# Reshaping a minibinder for a YjjG-family nucleotidase

Let's begin with an aspartate. It sits on a helix of our target, an acidic side chain in a site otherwise dotted with lysines, leucines and aromatic rings. The target is a noncanonical pyrimidine nucleotidase of the YjjG family, from a Clostridiales bacterium.

Here is its sequence: MIKAAFIDIDNTLLDFNESSKIAIARAFTENGLEYNEKIFPVFKKVNDALWSDVEKKIIDKPYLHEVRFNRVLERLGSGYAGKAEGKNVEKLYLAALHETAVKIDGAAEICDYLSKKYLLCAASNAYYDQQINRLKKAGLLDYFAHIFVSEKIGVNKPDEGFFKACFNALGKVLPSEAVMIGDSVTADIIGAKKYGMQTVWFLPVGAENCAYADFKVKTLSEIKNYL

And here is our starting minibinder, 82 residues long: VTEEEEDRYLRILKIALRGFLAAIEETGKLPEDWEGFSEFFAEEFSDLVPDADFAYLTRMIGSFSKEETFDELVRRLLPGLQ

Co-folded model of the target and the binder:
Amino acid sequence: MIKAAFIDIDNTLLDFNESSKIAIARAFTENGLEYNEKIFPVFKKVNDALWSDVEKKIIDKPYLHEVRFNRVLERLGSGYAGKAEGKNVEKLYLAALHETAVKIDGAAEICDYLSKKYLLCAASNAYYDQQINRLKKAGLLDYFAHIFVSEKIGVNKPDEGFFKACFNALGKVLPSEAVMIGDSVTADIIGAKKYGMQTVWFLPVGAENCAYADFKVKTLSEIKNYL
Amino acid sequence: VTEEEEDRYLRILKIALRGFLAAIEETGKLPEDWEGFSEFFAEEFSDLVPDADFAYLTRMIGSFSKEETFDELVRRLLPGLQ
């Protein structure tokens, strides 16, 4: 019987992609750079690779923030490379992102639903103060009994230590009595399943399969069919 | 306890309050007052959260019940829910 539901924040409850587009546009404009729709795909590729390296413990989070926009500007090439310092763009990007909270469709409704049936917890590879502020701005903070964030725990999903810290804090909930809901196959689904949790994979776009996903949904509202 | 832990306890109390109101709406079996809420909380949360958290939340509920009516608590903690 499920007693607790864990849900990822970025690209599960909050639209990280749309929030990032807004933040990048502001950071680029304030650094004298032109923003257009070709920039975000480059950012996403660089950002996803860097966060994958953080999750594998190849780099740390401070290093990611030092190099991320340098690599973005270099990949964009002419009109961008060398035109601004990456760390200045990074600083403005983080400030803008901190103030941006675009909800995924159905986020408030699914948080309300889950919090009435289960002890609802957030599980995020991020910075604690950032996620608290973003959940508050989105009107989602009060649904969560716990907000588990890798910065405070000291390790990232899918590391076993992340989940161990979560269940230690819950105290009376077994992994078999919990479900993880998230968009990341590696961080959310495989990590949680290997720790003995049930899993719901949120895949709004695509047709991929994962043996570790007990359920797969294209919309947040479909979670109600299984939980 | 830290300010961060106080905020967490308050959120758990809000979750319990929403669960209580939903249980009343679904079943109609519990009185919508401090006694009903206290009974609901003890029954649903004693085995869900650590003993230290349960003890703290129980004392917090007791303290609030001395300072305000149940209706005042609902309006204060869940202003946008109704």
């Amino acid at each position: 019987m499920i007693k607790a539901a864990f849900i990822d924040i970025d690209n599960t409850l909050l639209d990280f992609n749309e929030s990032s587009k807004i933040a990048i546009a502001r950071a680029f404009t304030e650094n004298g750079l032109e923003y257009n729709e070709k920039i975000f795909p480059v950012f996403k590729k660089v950002n996803d690779a860097l966060w994958s390296d953080v999750e594998k413990k190849i780099i740390d989070k401070p290093y990611l923030h030092e190099v991320r926009f340098n690599r973005v500007l270099e990949r964009l090439g002419s009109g961008y490379a060398g035109k601004a310092e990456g760390k200045n763009v990074e600083k403005l990007y983080l400030a803008a992102l901190h103030e941006t909270a675009v909800k995924i469709d159905g986020a408030a409704e699914i948080c309300d639903y889950l919090s009435k049936k289960y002890l609802l917890c957030a599980a995020s590879n991020a910075y604690y103060d950032q996620q608290i502020n973003r959940l508050k701005k989105a009107g989602l903070l009060d649904y969560f009994a716990h907000i588990f964030v890798s910065e405070k725990i000291g390790v990232n999903k899918p590391d076993e230590g992340f989940f161990k810290a979560c269940f230690n804090a819950l105290g009376k909930v077994l992994p078999s009595e919990a479900v993880m809901i998230g968009d990341s196959v590696t961080a959310d689904i495989i990590g949680a399943k290997k720790y003995g949790m049930q899993t719901v994979w949120f895949l709004p776009v695509g047709a991929e399969n994962c043996a570790y996903a007990d359920f797969k949904v294209k919309t947040l509202s479909e979670i109600k069919n299984y939980l | 306890v830290t300010e961060e832990e106080e905020d967490r306890y308050l959120r758990i109390l809000k979750i319990a309050l929403r669960g209580f109101l939903a249980a009343i709406e679904e079943t109609g079996k519990l009185p919508e007052d401090w006694e009903g809420f206290s009974e609901f909380f003890a029954e649903e949360f004693s085995d869900l959260v650590p003993d230290a958290d349960f003890a703290y939340l129980t004392r917090m509920i007791g303290s609030f019940s001395k300072e305000e009516t149940f209706d005042e608590l609902v309006r204060r903690l869940l202003p946008g829910l109704q």

Every structure and outcome we discuss is a computer prediction, and none is measured in an assay.

That aspartate is the target's Asp142, and the binder's first helix lies across it. Farther along the binder, the end of the second helix and the following loop meet the target around Lys172. We compare each mutant with the best design so far, which we call the template.

## R18E

R18E places the binder far below the template in predicted binding. The binder's Arg18, on the first helix, hydrogen-bonds to the backbone of the target's Asp142 and packs against Tyr143. With glutamate, the model cannot settle on a reliable complex. Presumably an acid, unable to donate that bond, is also unwelcome so near Asp142. We keep arginine.

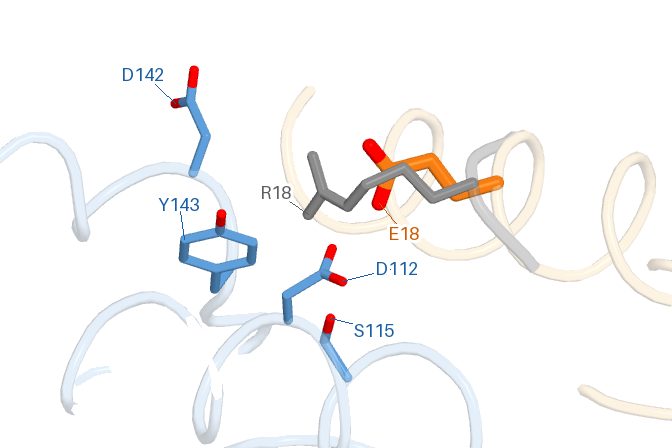
R18E, with the old side chain in gray, the new one in orange, and target residues Asp112, Ser115, Asp142 and Tyr143 in blue. The close-ups each come from a single predicted structure, whose polar contacts are dashed; some don't hold up in repeat predictions, and the text doesn't count them.

## G19M

With G19M, predicted affinity rises. Gly19, next along the helix, makes no lasting contact, whereas methionine packs against the target's Lys116 and Tyr118. Its flexible, nonpolar chain probably fills vacant space. Contacts with the target's Lys172 also shift, from the binder's Ser46, Val49 and Asp51 to its Asp47. This mutant becomes the template.

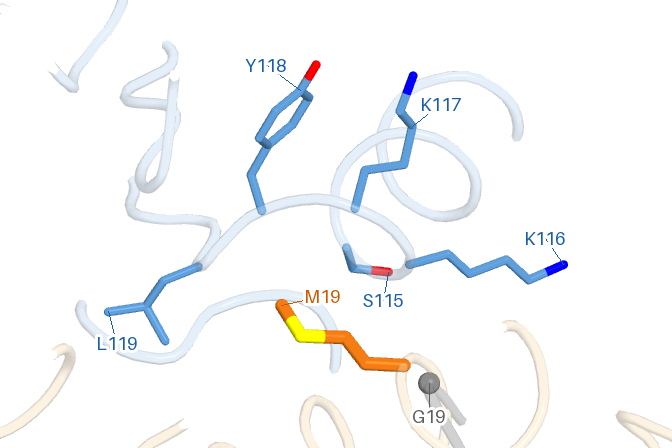
G19M beside the target's stretch from Ser115 to Leu119.

## K14I

K14I is worth a look, because it leaves predicted binding about where it was. The binder's Lys14 packs on the target's Asp142 and forms a salt bridge with it, and isoleucine keeps only the packing. Meanwhile, the binder's Arg18 trades its hydrogen bond for a salt bridge with the target's Asp112, which may compensate. The template stands.

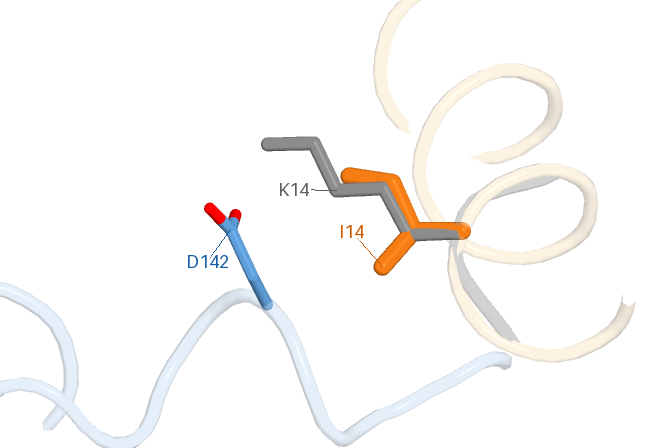
K14I and the target's Asp142.

## A22T

A22T likely makes the binder neither tighter nor looser than the template. Ala22, farther along the first helix, rests against the target's Lys116, while threonine only grazes it. The extra bulk and hydroxyl seem to find nothing useful to do, so alanine stays.

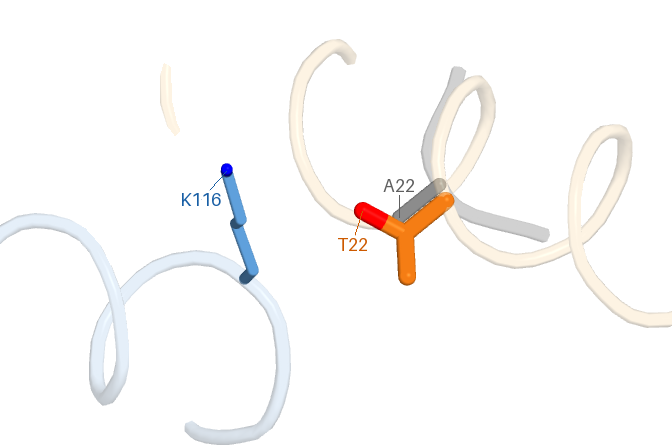
A22T and the target's Lys116.

## I15H

Now we alter the binder by I15H, and its predicted grip is much the same. Ile15, midway along the first helix, packs on the target's Tyr143, Phe144 and Ala145. Histidine leaves Tyr143, adds packing on Ser115, Leu119 and Leu120, and hydrogen-bonds to the backbone of Tyr118 and Leu120. However, the binder's Glu4 loses touch with the target's Tyr128, so gains and losses may cancel. We don't carry it forward.

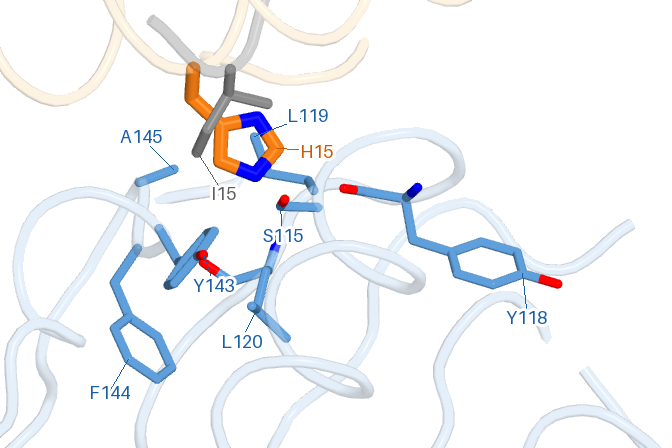
I15H among target residues including Tyr118, Leu120, Phe144 and Ala145.

## E4K

The prediction puts E4K below the template. Glu4, at the start of the first helix, packs on and hydrogen-bonds to the target's Tyr128, and forms a salt bridge with Lys152. Lysine holds no stable contact, plausibly because it brings positive charge toward another lysine. Glutamate stays.

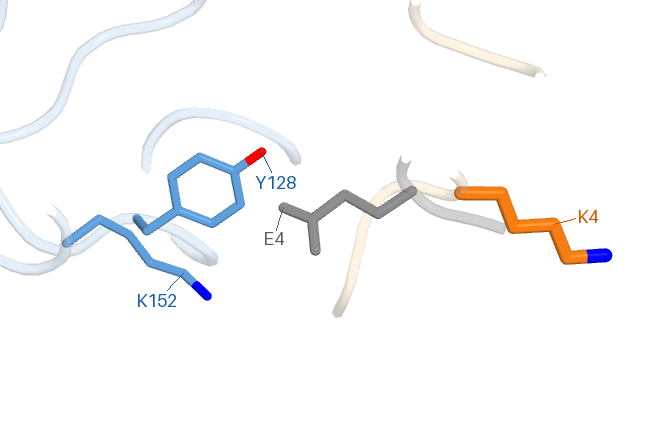
E4K with the target's Tyr128 and Lys152.

## R11M

With R11M, computed affinity falls sharply. The binder's Arg11 lies along the target's Leu141, Asp142 and Phe144, and hydrogen-bonds to the Phe144 backbone. Methionine retains only the packing on Asp142, and the binder's Glu4 loses its partners too. A long nonpolar chain apparently cannot replace arginine's hydrogen-bonding tip, so we keep the template.

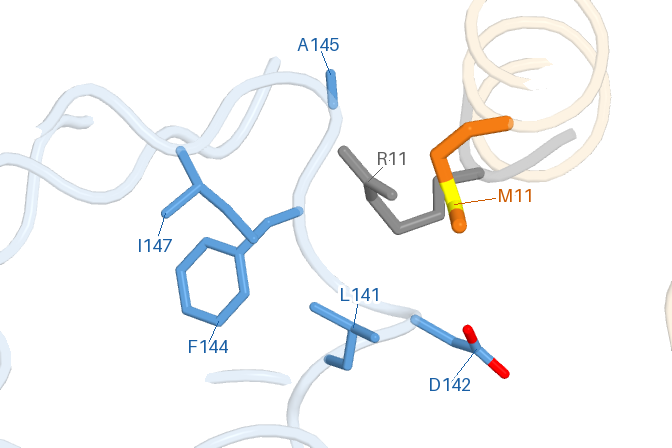
R11M near the target's Leu141, Asp142 and Phe144.

## V49S

V49S deserves a look, because it greatly impairs predicted binding. Val49, in the loop after the binder's second helix, only brushes the target's Leu170 and Gly171, and serine brushes just Leu170. Those faint contacts don't explain so large a loss. Valine may help shape the loop, since the nearby Asp47 loses its packing and backbone hydrogen bond with the target's Lys172. We retain it.

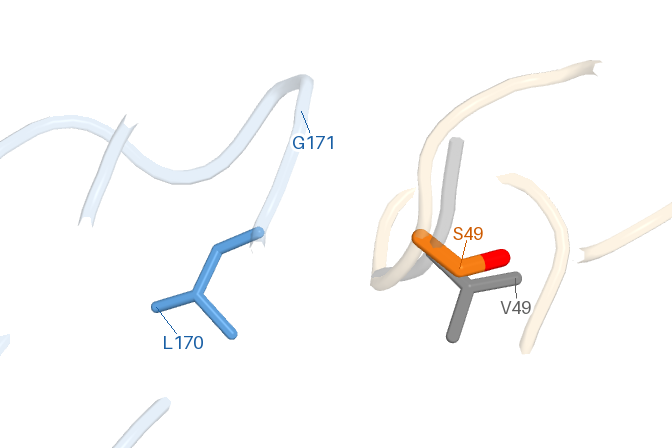
V49S beside the target's Leu170 and Gly171.

## F45L

F45L likely leaves the binder about as tight as the template. Phe45, on the second helix, makes glancing contact with the target's Leu119, and the smaller leucine makes none that persists. The target's Lys172 switches from the binder's Asp47 back to Ser46 and Asp51, suggesting that either arrangement can serve. The template is unchanged.

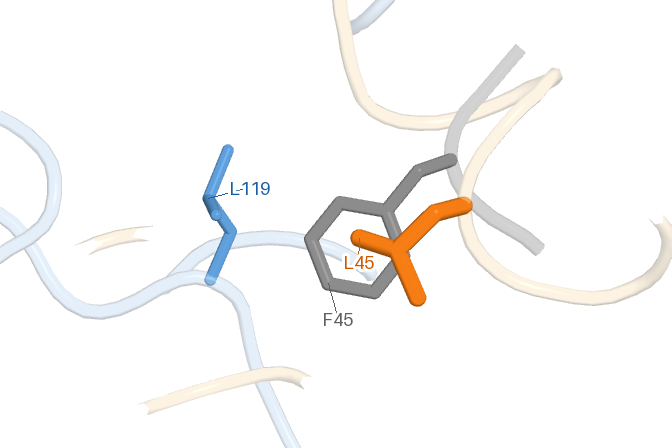
F45L and the target's Leu119.

## R11S

We alter the binder by R11S, and its modelled grip loosens greatly. Arginine's packing and its hydrogen bond to the target's Phe144 give way to a slight touch on Phe144 and Ala145. The binder's Arg18 also loses its bond to the target's Asp142. Serine can donate a hydrogen bond, but it is probably too short to deliver one here. Arginine stays.

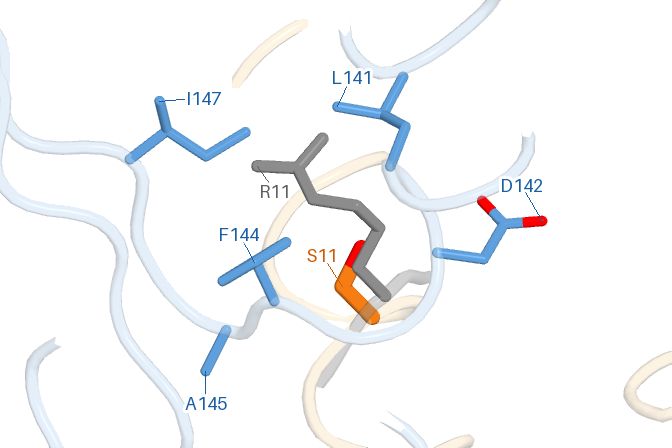
R11S near the target's Leu141, Asp142, Phe144 and Ala145.

## R11D

R11D lands far below the template in predicted binding, and no trustworthy complex emerges. Aspartate lacks arginine's reach and its donor groups, and would put negative charge near the target's Asp142. Together with methionine and serine, it suggests that this position needs both length and a hydrogen-bond donor. We keep arginine.

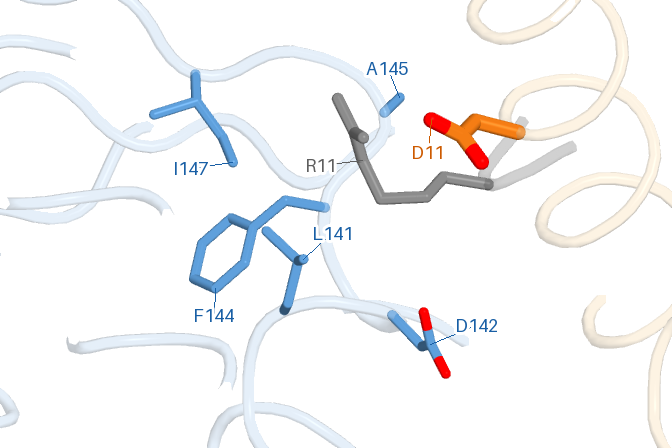
R11D with the target's Leu141, Asp142 and Phe144.

## I15N

With I15N, predicted affinity rises. Where isoleucine packs on the target's Tyr143, Phe144 and Ala145, asparagine packs on Leu119 and Ala145 and hydrogen-bonds to the backbone of Ser115, Tyr118 and Leu120. Its binder neighbors gain packing too, Arg18 on the target's Ser115 and Lys116, and Met19 on Lys117.

Why does this differ from histidine, which also reaches that backbone? The compact amide, both donor and acceptor, may simply fit better: it adds the Ser115 bond without costing Glu4 its contacts. This mutant, which also carries G19M, becomes the template.

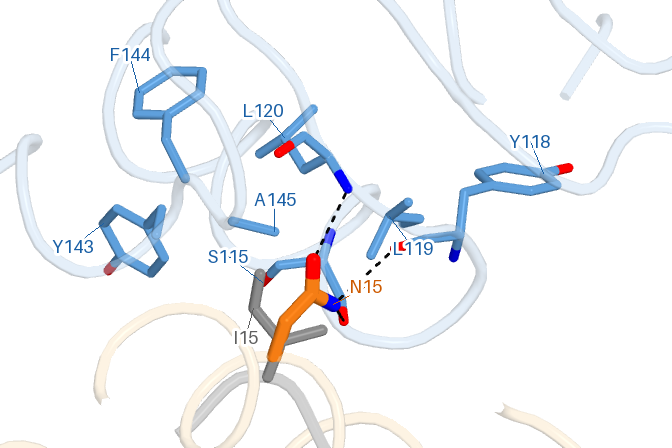
I15N among target residues including Ser115, Tyr118, Leu119, Leu120 and Ala145.

## K14E

K14E merits a look, because it badly weakens predicted binding. The binder's salt bridge to the target's Asp142 is replaced by two negative charges close together. The binder's Glu4 also loses its hydrogen bond to Tyr128, and Arg11 its packing on Leu141. Since isoleucine is tolerated here, repulsion is a likelier cause than the missing bridge. Lysine stays.

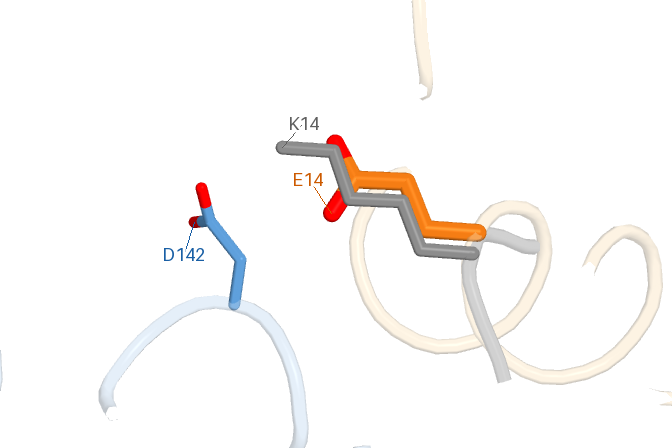
K14E and the target's Asp142.

## R18Y

R18Y likely makes the binder looser than the template. Tyrosine preserves arginine's packing on the target's Ser115, Lys116 and Tyr143, but not the hydrogen bond to the Asp142 backbone. The binder's Met19 also slips off Tyr118. Packing alone seems insufficient, and with glutamate faring poorly too, the position appears to prefer a flexible, positive donor. We keep arginine.

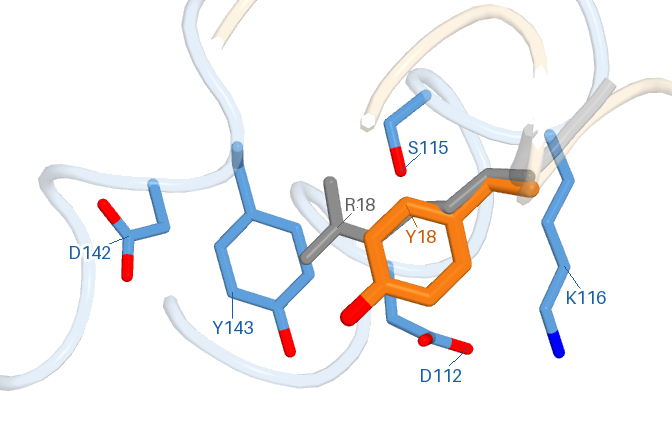
R18Y with target residues including Ser115, Lys116, Asp142 and Tyr143.

## M19E

We alter the binder by M19E, and its predicted grip is far looser. Met19 packs against the target's Lys116, Lys117 and Tyr118, but with glutamate the model finds no dependable placement. You might expect an acid to suit those lysines. Yet even glycine supports a complex, so the trouble may be a charge pressed against the nonpolar parts of these side chains. Methionine stays.

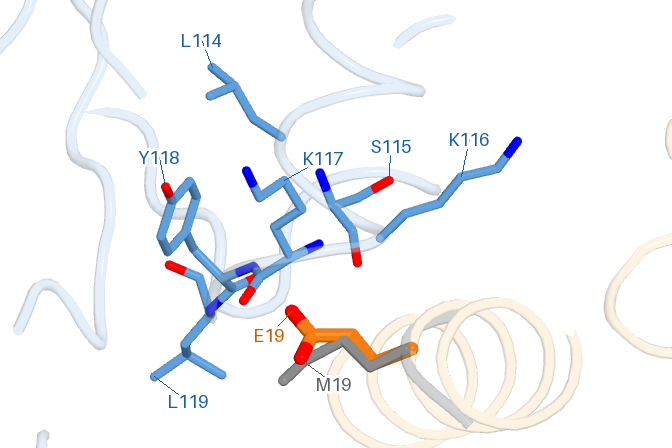
M19E laid onto the earlier design's pose, beside target residues including Lys116, Lys117 and Tyr118.

## What this target wants

The best design overall carries G19M and I15N. It is predicted to bind far better than the starting design, and its interface is modelled with confidence.

Here is its sequence: VTEEEEDRYLRILKNALRMFLAAIEETGKLPEDWEGFSEFFAEEFSDLVPDADFAYLTRMIGSFSKEETFDELVRRLLPGLQ

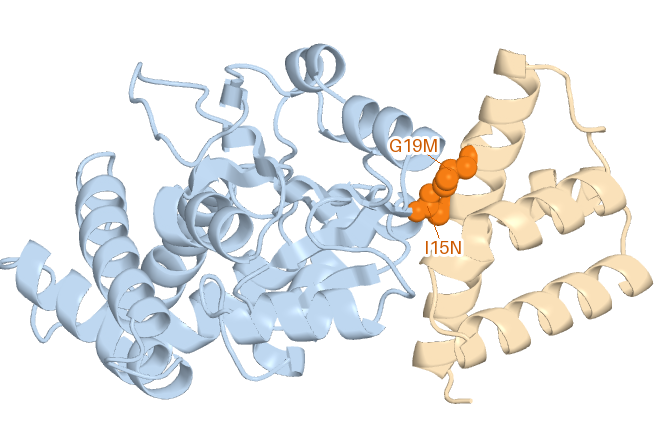
The final complex, with the target in pale blue, the binder in pale orange, and the side chains changed from the start as orange spheres.

The predictions favor an interface carried chiefly by the binder's first helix. At positions 11 and 18, they favor arginines that reach the target's backbone at Phe144 and Asp142. Position 15 does best with a compact amide bonding to the backbone from Ser115 to Leu120, and position 19 with a flexible nonpolar chain against Lys116, Lys117 and Tyr118. Position 4 prefers an acid facing Tyr128 and Lys152, and the loop prefers valine to serine at 49.

There is some latitude: isoleucine at 14, threonine at 22 and leucine at 45 each make little predicted difference. What the predictions warn against is lysine at 4, giving up either arginine, and above all an acid at 11, 14, 18 or 19.